Interviewer: The target is a flavin reductase family protein from Emcibacteraceae: MMEKALAGAMRRYASSVSVVSCRDRDGNCYAVTATAVSSVSFDPPSMLVCLNRKTALADVLVKVEEFAINFLNSNQVAVSNDCAGGRKAGERVEAENWNMEGDGTPTLKGAQAVILCRRTENHTYGSHEIFIGDVVDVEIEEKVDPLIYLNGQYGTFSPFPAAE
The starting design is a 67-residue minibinder: NDIDGFSRALILAIIQILAQQLNFLQQQLGIREDDDDGDDDDIRELREEISDAQEMLAKLFRRYREQ

Folding the sequences together gives this model.
């Protein structure tokens, strides 16, 4: 019963939508939608992502050292859906929406932020792999217009008007 | 390959991550089941991911309570 009550509570907790991306050693690109990531530390700056071990990206990230966390903007619902299973794993990263030239990690065009990470640890726990990576670069969009997930729905953030 | 040594705060962060992901996956499943052109393998994978997240949450809650 506790698990169901917590799930109900979490439907009331708004989160930014992100997509984790990486490139394998053969040059193939992968992406998976994650609705939450966590900062671990600022000394050094580091991030945590938790992925089901069945995902293609999780299989790749145990072998390669670089991944990106891409925070989506409010007009990128299609990218979120594609990377959550709406497209096959090998078809998600494509040149219209992604910077994918060269040998580097693919990054999402027009993202709210891109956090490039170097994986330093991975831990298997049950059905999931927990990846921890040091932050090596950050790109930030000037306009704050994130894609939000709340109560089973995509949305955007609309702040209250400033008093001044 | 285990999370021995993770703080209570880190375990809670992982619980939060997975609870949010579970709600997201359940919505994605509904979208796929309504799509006549949907891939049956994609629907099966989503159902498995949902089950995995539920089981993982139960394990993490037990570990958190035992610390």
């Amino acid at each position: 019963m506790m698990e169901k009550a917590l799930a109900g509570a979490m439907r009331r907790y708004a989160s930014s939508v992100s997509v984790v991306s990486c490139r394998d050693r053969d040059g193939n690109c992968y992406a998976v939608t994650a609705t939450a990531v966590s900062s671990v530390s600022f000394d050094p700056p580091s991030m945590l992502v938790c992925l089901n071990r069945k995902t293609a990206l999780a299989d790749v990230l145990v072998k390669v050292e670089e991944f990106a966390i891409n925070f989506l903007n409010s007009n990128q619902v299609a990218v979120s859906n594609d990377c959550a299973g709406g497209r096959k794993a090998g078809e998600r990263v494509e040149a219209e929406n992604w910077n994918m030239e060269g040998d580097g990690t693919p990054t999402l065009k027009g993202a709210q932020a891109v956090i490039l990470c170097r994986r330093t640890e991975n831990h298997t726990y049950g059905s999931h792999e927990i990846f921890i990576g040091d932050v090596v670069d950050v790109e930030i969009e000037e306009k704050v217009d994130p894609l939000i997930y709340l109560n089973g729905q995509y949305g955007t953030f609309s702040p209250f008007p400033a008093a001044e | 390959n285990d999370i021995d040594g993770f703080s209570r705060a880190l375990i809670l962060a992982i619980i939060q991550i997975l609870a949010q992901q579970l709600n997201f996956l359940q919505q994605q499943l509904g979208i796929r089941e309504d799509d006549d052109d949907g891939d049956d393998d994609d629907i099966r994978e989503l159902r498995e991911e949902i089950s995995d997240a539920q089981e993982m949450l139960a394990k993490l809650f037990r570990r958190y309570r035992e610390q």
How does it sit?

Designer: Structures and binding outcomes here are all computed, not measured. The binder uses an opening loop and two helices. The loop lies against target His123, Tyr125 and Ile130. The first helix runs past target Leu48, Cys50 and Ala36 toward Tyr149, while the second meets target Asn52, Lys54, Tyr125 and His128.

Interviewer: Tell me if M56W compromises binding.

Designer: Yes, severely, the prediction says. Met56, in the binder's second helix, rests against target Tyr125 and His128. With tryptophan, no reliable bound arrangement emerges. Perhaps a flexible chain fits here where a broad, rigid ring cannot.

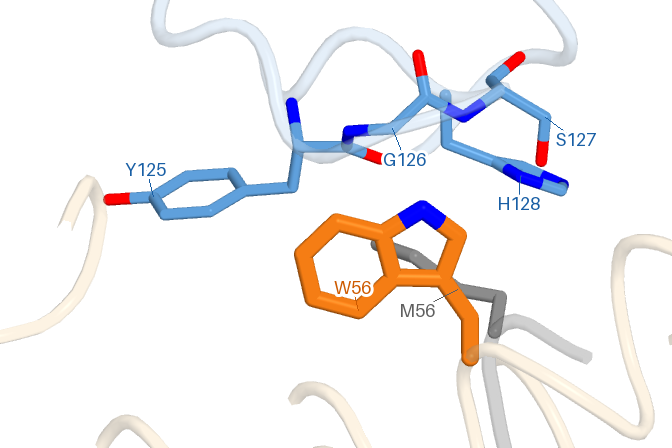
M56W near target Tyr125, Gly126, Ser127 and His128, with the old side chain gray, the new one orange and target residues blue. The close-ups each come from a single predicted structure, whose polar contacts are dashed; the text counts only contacts that most of the models share.

Interviewer: Should E48S be carried forward?

Designer: It is optional, as predicted binding hardly moves, and it is left out. On the binder's second helix, Glu48's salt bridge to target Lys54 becomes a serine hydrogen bond to the same lysine. The charge seems dispensable.

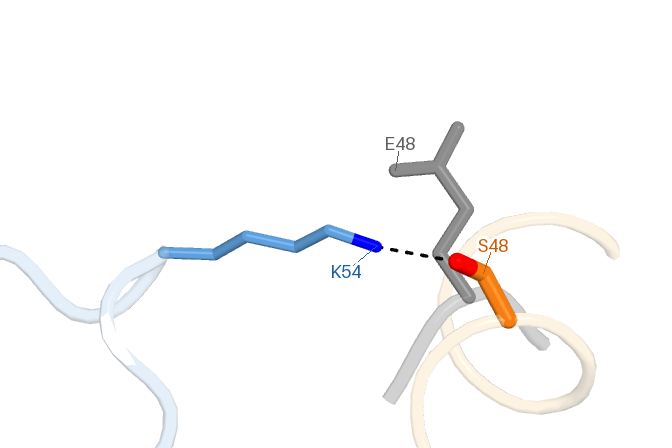
E48S beside target Lys54.

Interviewer: Summarise what I3V/Q16N does to binding.

Designer: Predicted binding is reduced. In the binder's loop, valine touches target Tyr125 as isoleucine does, but neighbouring Asp2 loses its backbone hydrogen bond to target His123. In the first helix, the shorter Asn16 gives up glutamine's hydrogen bond to target Tyr13. A new bond from binder Gln20 to target Ser15 apparently cannot compensate. Either change could be responsible.

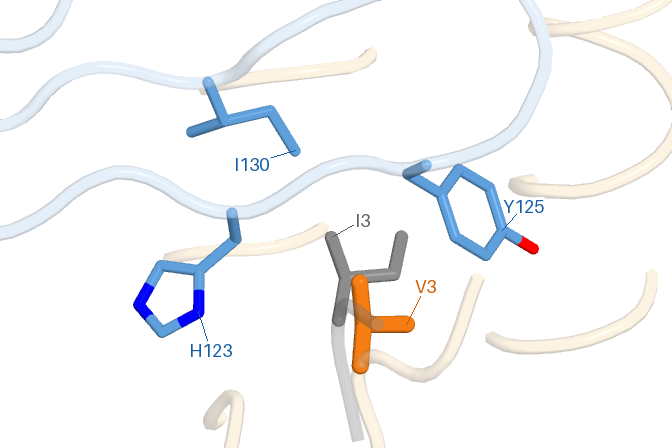
I3V with target His123, Tyr125 and Ile130.

Interviewer: Tell me if Q16K/D52N harms binding.

Designer: Yes, the predicted loss is large, and the binder finds no convincing placement. Its Asp52, in the second helix, normally forms a salt bridge with target Lys54 and hydrogen bonds with target Asn52 and Ser127. Asparagine removes that negative charge, while lysine replaces the glutamine bonded to target Tyr13. Losing the salt bridge is a plausible cause, but the changes are not separated.

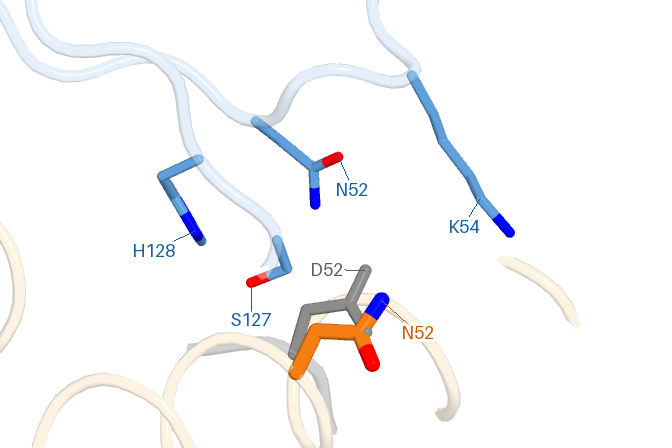
D52N among target Asn52, Lys54, Ser127 and His128.

Interviewer: Is N1Y worth keeping?

Designer: No, it is predicted to undermine binding. At the binder's tip, asparagine grazes target Thr124, and tyrosine only grazes target His123. Binder Asp2 again loses its bond to His123, so the ring may unsettle the loop while offering little packing.

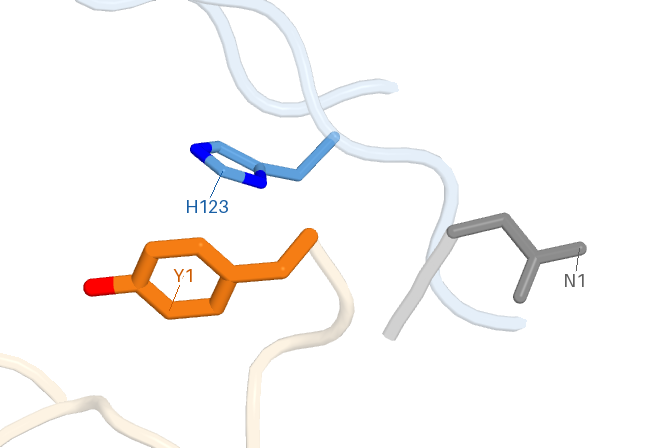
N1Y near target His123, with the old binder laid onto the new pose.

Interviewer: Sum up the effect of Q21E.

Designer: Predicted binding is enhanced, making this the best design so far. Gln21, in the binder's first helix, hydrogen-bonds to target Thr35 and the backbone of Thr33 and Thr35. Glutamate instead lies against target His128 and hydrogen-bonds to it. A carboxylate is a good acceptor for a histidine NH, which may explain the gain.

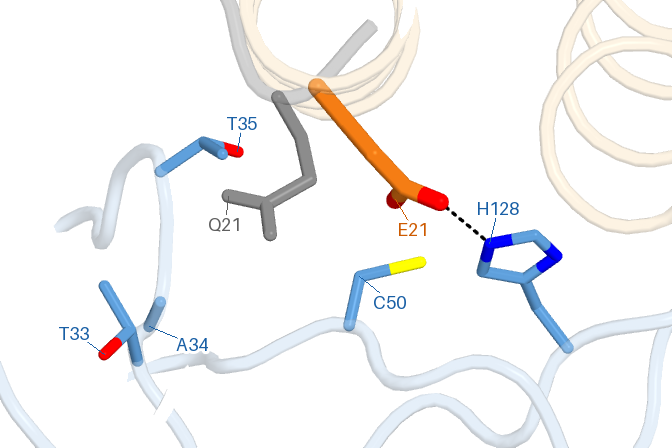
Q21E with target Thr33, Ala34, Thr35, Cys50 and His128.

Interviewer: On that background, does F24D/Q26D compromise binding?

Designer: Yes, predicted binding falls sharply. Both sit in the binder's first helix. Phe24 fits against target Thr35, Ala84 and Tyr149, whereas aspartate loses Ala84 and puts a charge on a largely nonpolar patch. Position 26 has no lasting contact either way. Binder Glu21 also stops packing against target His128, though the helix gains contacts with target Glu3, Ala7 and Met10. I suspect the missing ring, without being able to isolate it.

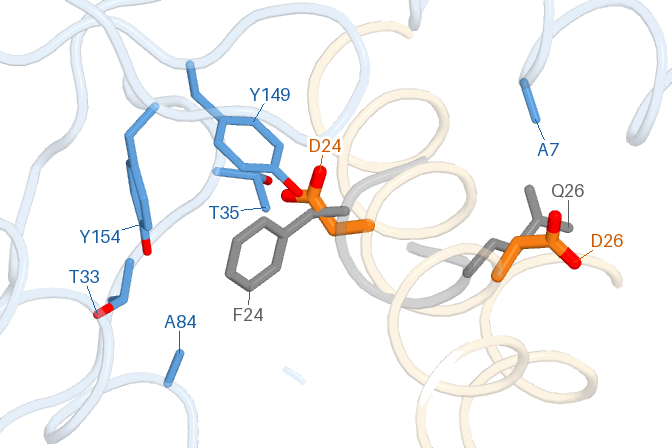
F24D/Q26D with target Ala7, Thr33, Thr35, Ala84, Tyr149 and Tyr154.

Interviewer: Should I17A go forward?

Designer: No, binding is expected to weaken. Ile17, in the binder's first helix, covers target Ala36 and Val37. Alanine only brushes target Ala36, Leu48 and Cys50, and binder Leu10 comes away from Leu48. The smaller side chain probably leaves a hydrophobic space unfilled.

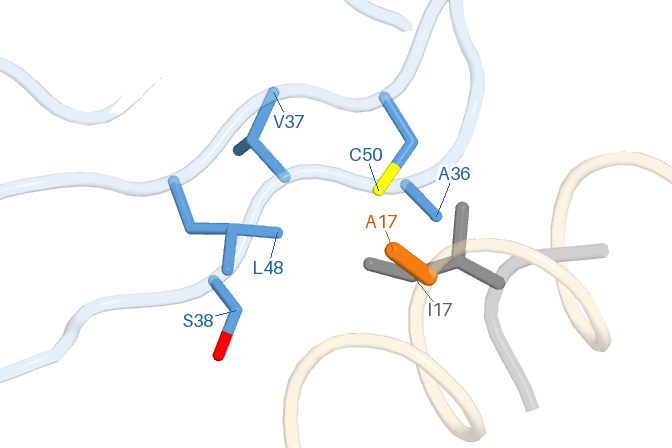
I17A with target Ala36, Val37, Ser38, Leu48 and Cys50.

Interviewer: What is the consequence of A19V?

Designer: Predicted binding is essentially unaltered, so alanine stays. From the binder's first helix it skims target Met10, while valine settles against both Ala7 and Met10. Binder Met56, however, loses touch with target Gly126. There seems to be room for valine, but no net reward.

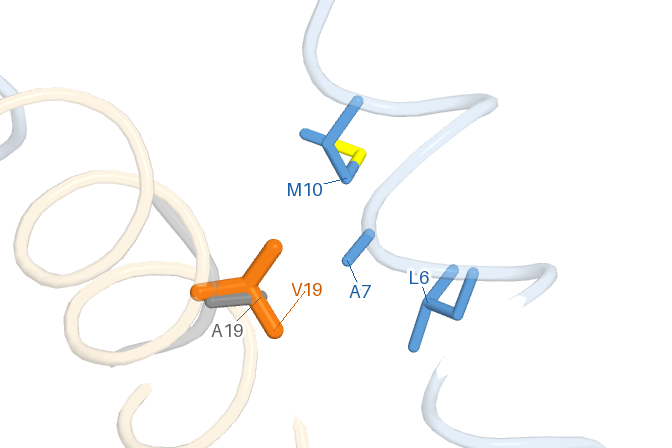
A19V beside target Leu6, Ala7 and Met10.

Interviewer: Tell me if I31E/E49M hurts binding.

Designer: It doesn't; predicted binding strengthens, and this candidate becomes the best design so far. In the binder's second helix, Met49 lies against target Asn52, which glutamate scarcely reaches. Position 31, in the first helix, makes no consistent contact before or after. Binder Gln20 gains packing with target Met10, and binder Glu48 loses its salt bridge to target Lys54. Methionine's added packing may help, but the credit belongs to the pair.

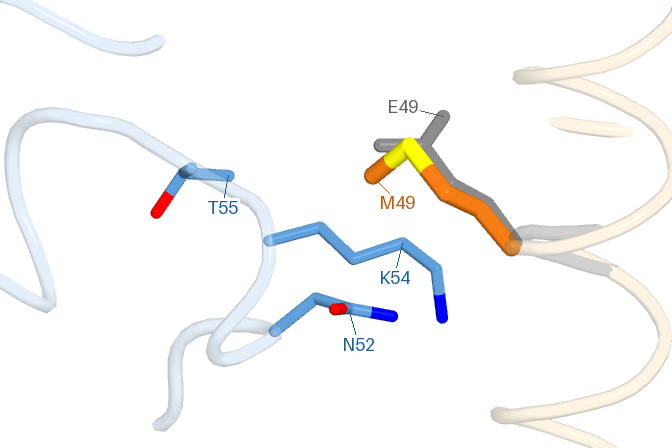
E49M with target Asn52, Lys54 and Thr55.

Interviewer: Should A53T/R63L join those changes?

Designer: There is no need, as predicted binding is about level. Both are in the binder's second helix, where position 53 only brushes target His128 and position 63 target Tyr125, before and after. The binder's loop gains packing with target His123, Tyr125 and Ile130, but its Gln20 loses a hydrogen bond to target Thr35's backbone and its Glu21 loses packing with His128. These may cancel out.

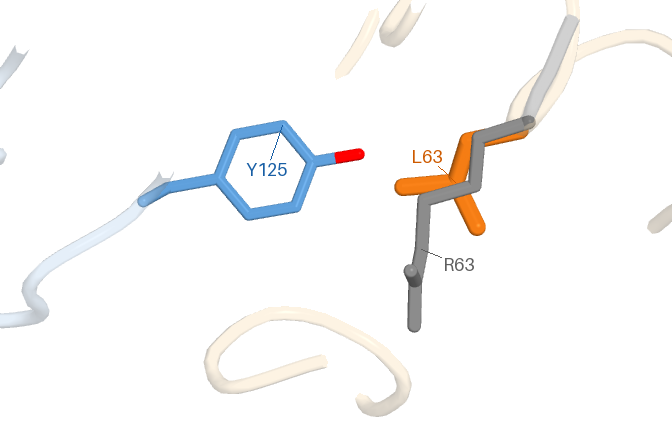
R63L beside target Tyr125.

Interviewer: Summarise R32A/F61I.

Designer: Little changes in predicted binding, and the pair is not kept. Arg32, in the binder's first helix, only skims target Ala84, Gly85 and Gly86. Phe61, in the second, rests on target Met2, Glu3 and Leu6. Neither replacement holds a contact, and binder Gln20 loses its bond to target Thr35. That suggests these contacts contribute little.

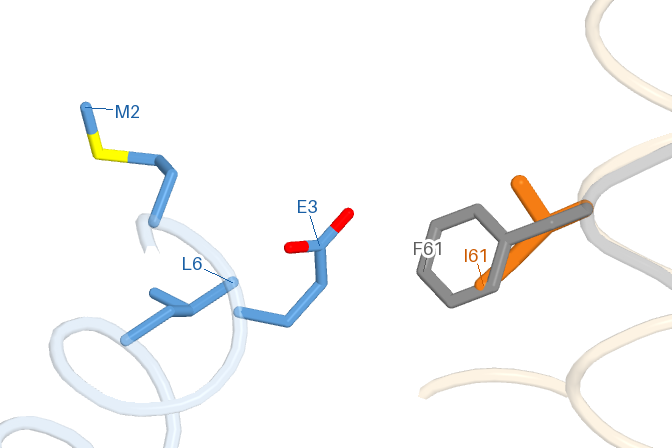
F61I with target Met2, Glu3 and Leu6.

Interviewer: Does F24V/K59E compromise binding?

Designer: Yes, it is modelled as weaker. At binder position 24, valine keeps target Thr35 and Tyr149 but loses Thr33 and Ala84. In the second helix, Glu59 lies against target Tyr125 just as lysine does. Smaller contacts come and go elsewhere, including a new hydrogen bond from binder Gln27 to target Arg11. Valine may be too small to replace the ring, though the charge reversal could also matter.

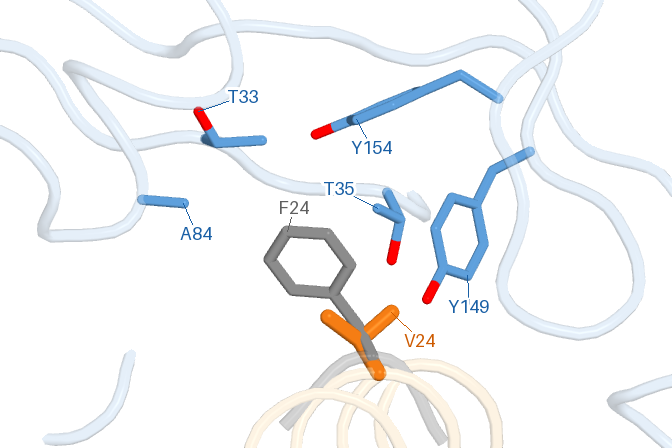
F24V with target Thr33, Thr35, Ala84, Tyr149 and Tyr154.

Interviewer: Should F6Y/M56Y be adopted?

Designer: No, predicted binding drops steeply, with no dependable structure for the complex. Phe6, in the binder's loop, nestles against target His123 and Ile130, and its Met56 against target Tyr125, Gly126 and His128. A ring at 56 echoes the tryptophan result, but the added hydroxyl at position 6 might also be poorly accommodated.

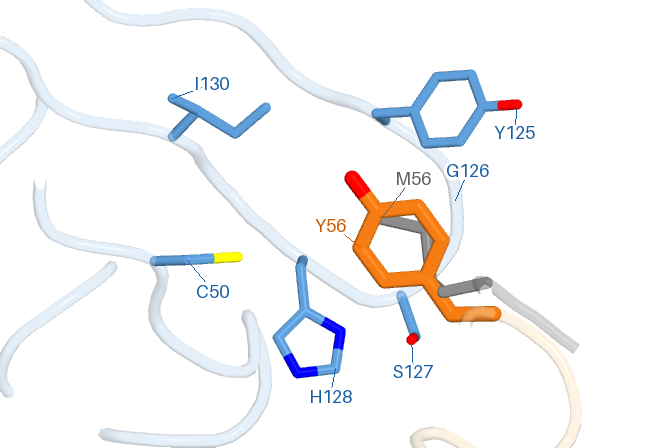
M56Y with target Cys50, Tyr125, Gly126, Ser127, His128 and Ile130.

Interviewer: Sum up N1S/R63M.

Designer: Predicted binding is much the same, so neither is retained. Binder Asn1 and Arg63 make only glancing contacts, while both replacements pack against target Tyr125. Binder Ile3 also picks up target His123 and Ile130. The contacts don't explain why this brings no gain.

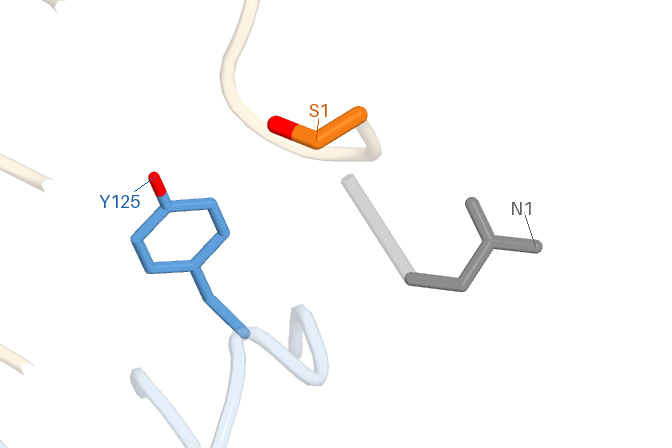
N1S near target Tyr125, with the old binder laid onto the new pose.

Interviewer: Tell me if M56W compromises binding in the best design so far.

Designer: Yes, heavily, according to the prediction. Tryptophan keeps methionine's contacts with target Tyr125 and Gly126 and adds a hydrogen bond to Tyr125's backbone, but loses His128. Binder Asp2, Phe6 and Leu18 also lose their links to target His123, Ile130 and Cys50, respectively. The ring plausibly wedges the surrounding interface apart.

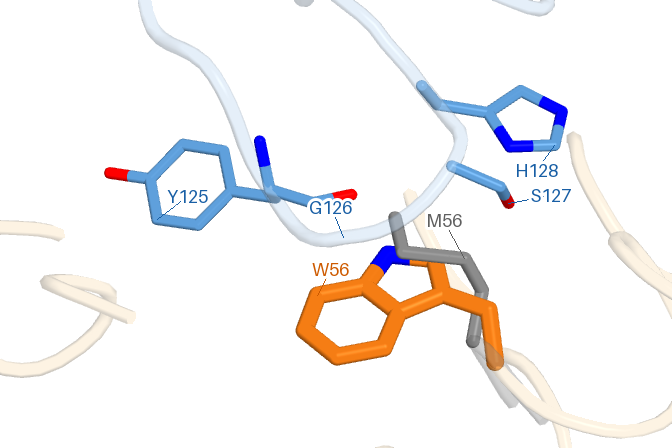
M56W with target Tyr125, Gly126, Ser127 and His128.

Interviewer: Which design comes out best overall?

Designer: The one carrying Q21E/I31E/E49M, which is predicted to bind far better than the start, with a confidently modelled interface.
Its sequence is: NDIDGFSRALILAIIQILAQELNFLQQQLGEREDDDDGDDDDIRELREMISDAQEMLAKLFRRYREQ

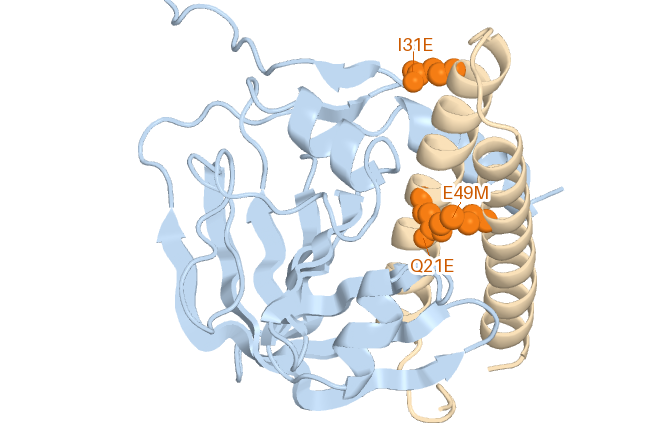
The whole final complex, with the target pale blue, the binder pale orange and side chains that differ from the start as orange spheres.

Interviewer: What does this target want from a binder?

Designer: The predictions favor a substantial hydrophobic side chain at binder position 17, over target Ala36 and Val37, with glutamate at 21 and flexible methionine at 56, both meeting target His128. With less certainty, because the changes come in pairs, they favor phenylalanine at 24 against target Thr35, Ala84 and Tyr149, aspartate at 52 by target Lys54, and methionine at 49 on target Asn52 together with glutamate at 31.

They argue against rings at binder position 56, shrinking 17 or 24, and disturbing the loop's hydrogen bond to target His123. Binder positions 19, 32, 48, 53, 61 and 63 appear to tolerate the changes tried, and extra contacts alone do not guarantee better predicted binding.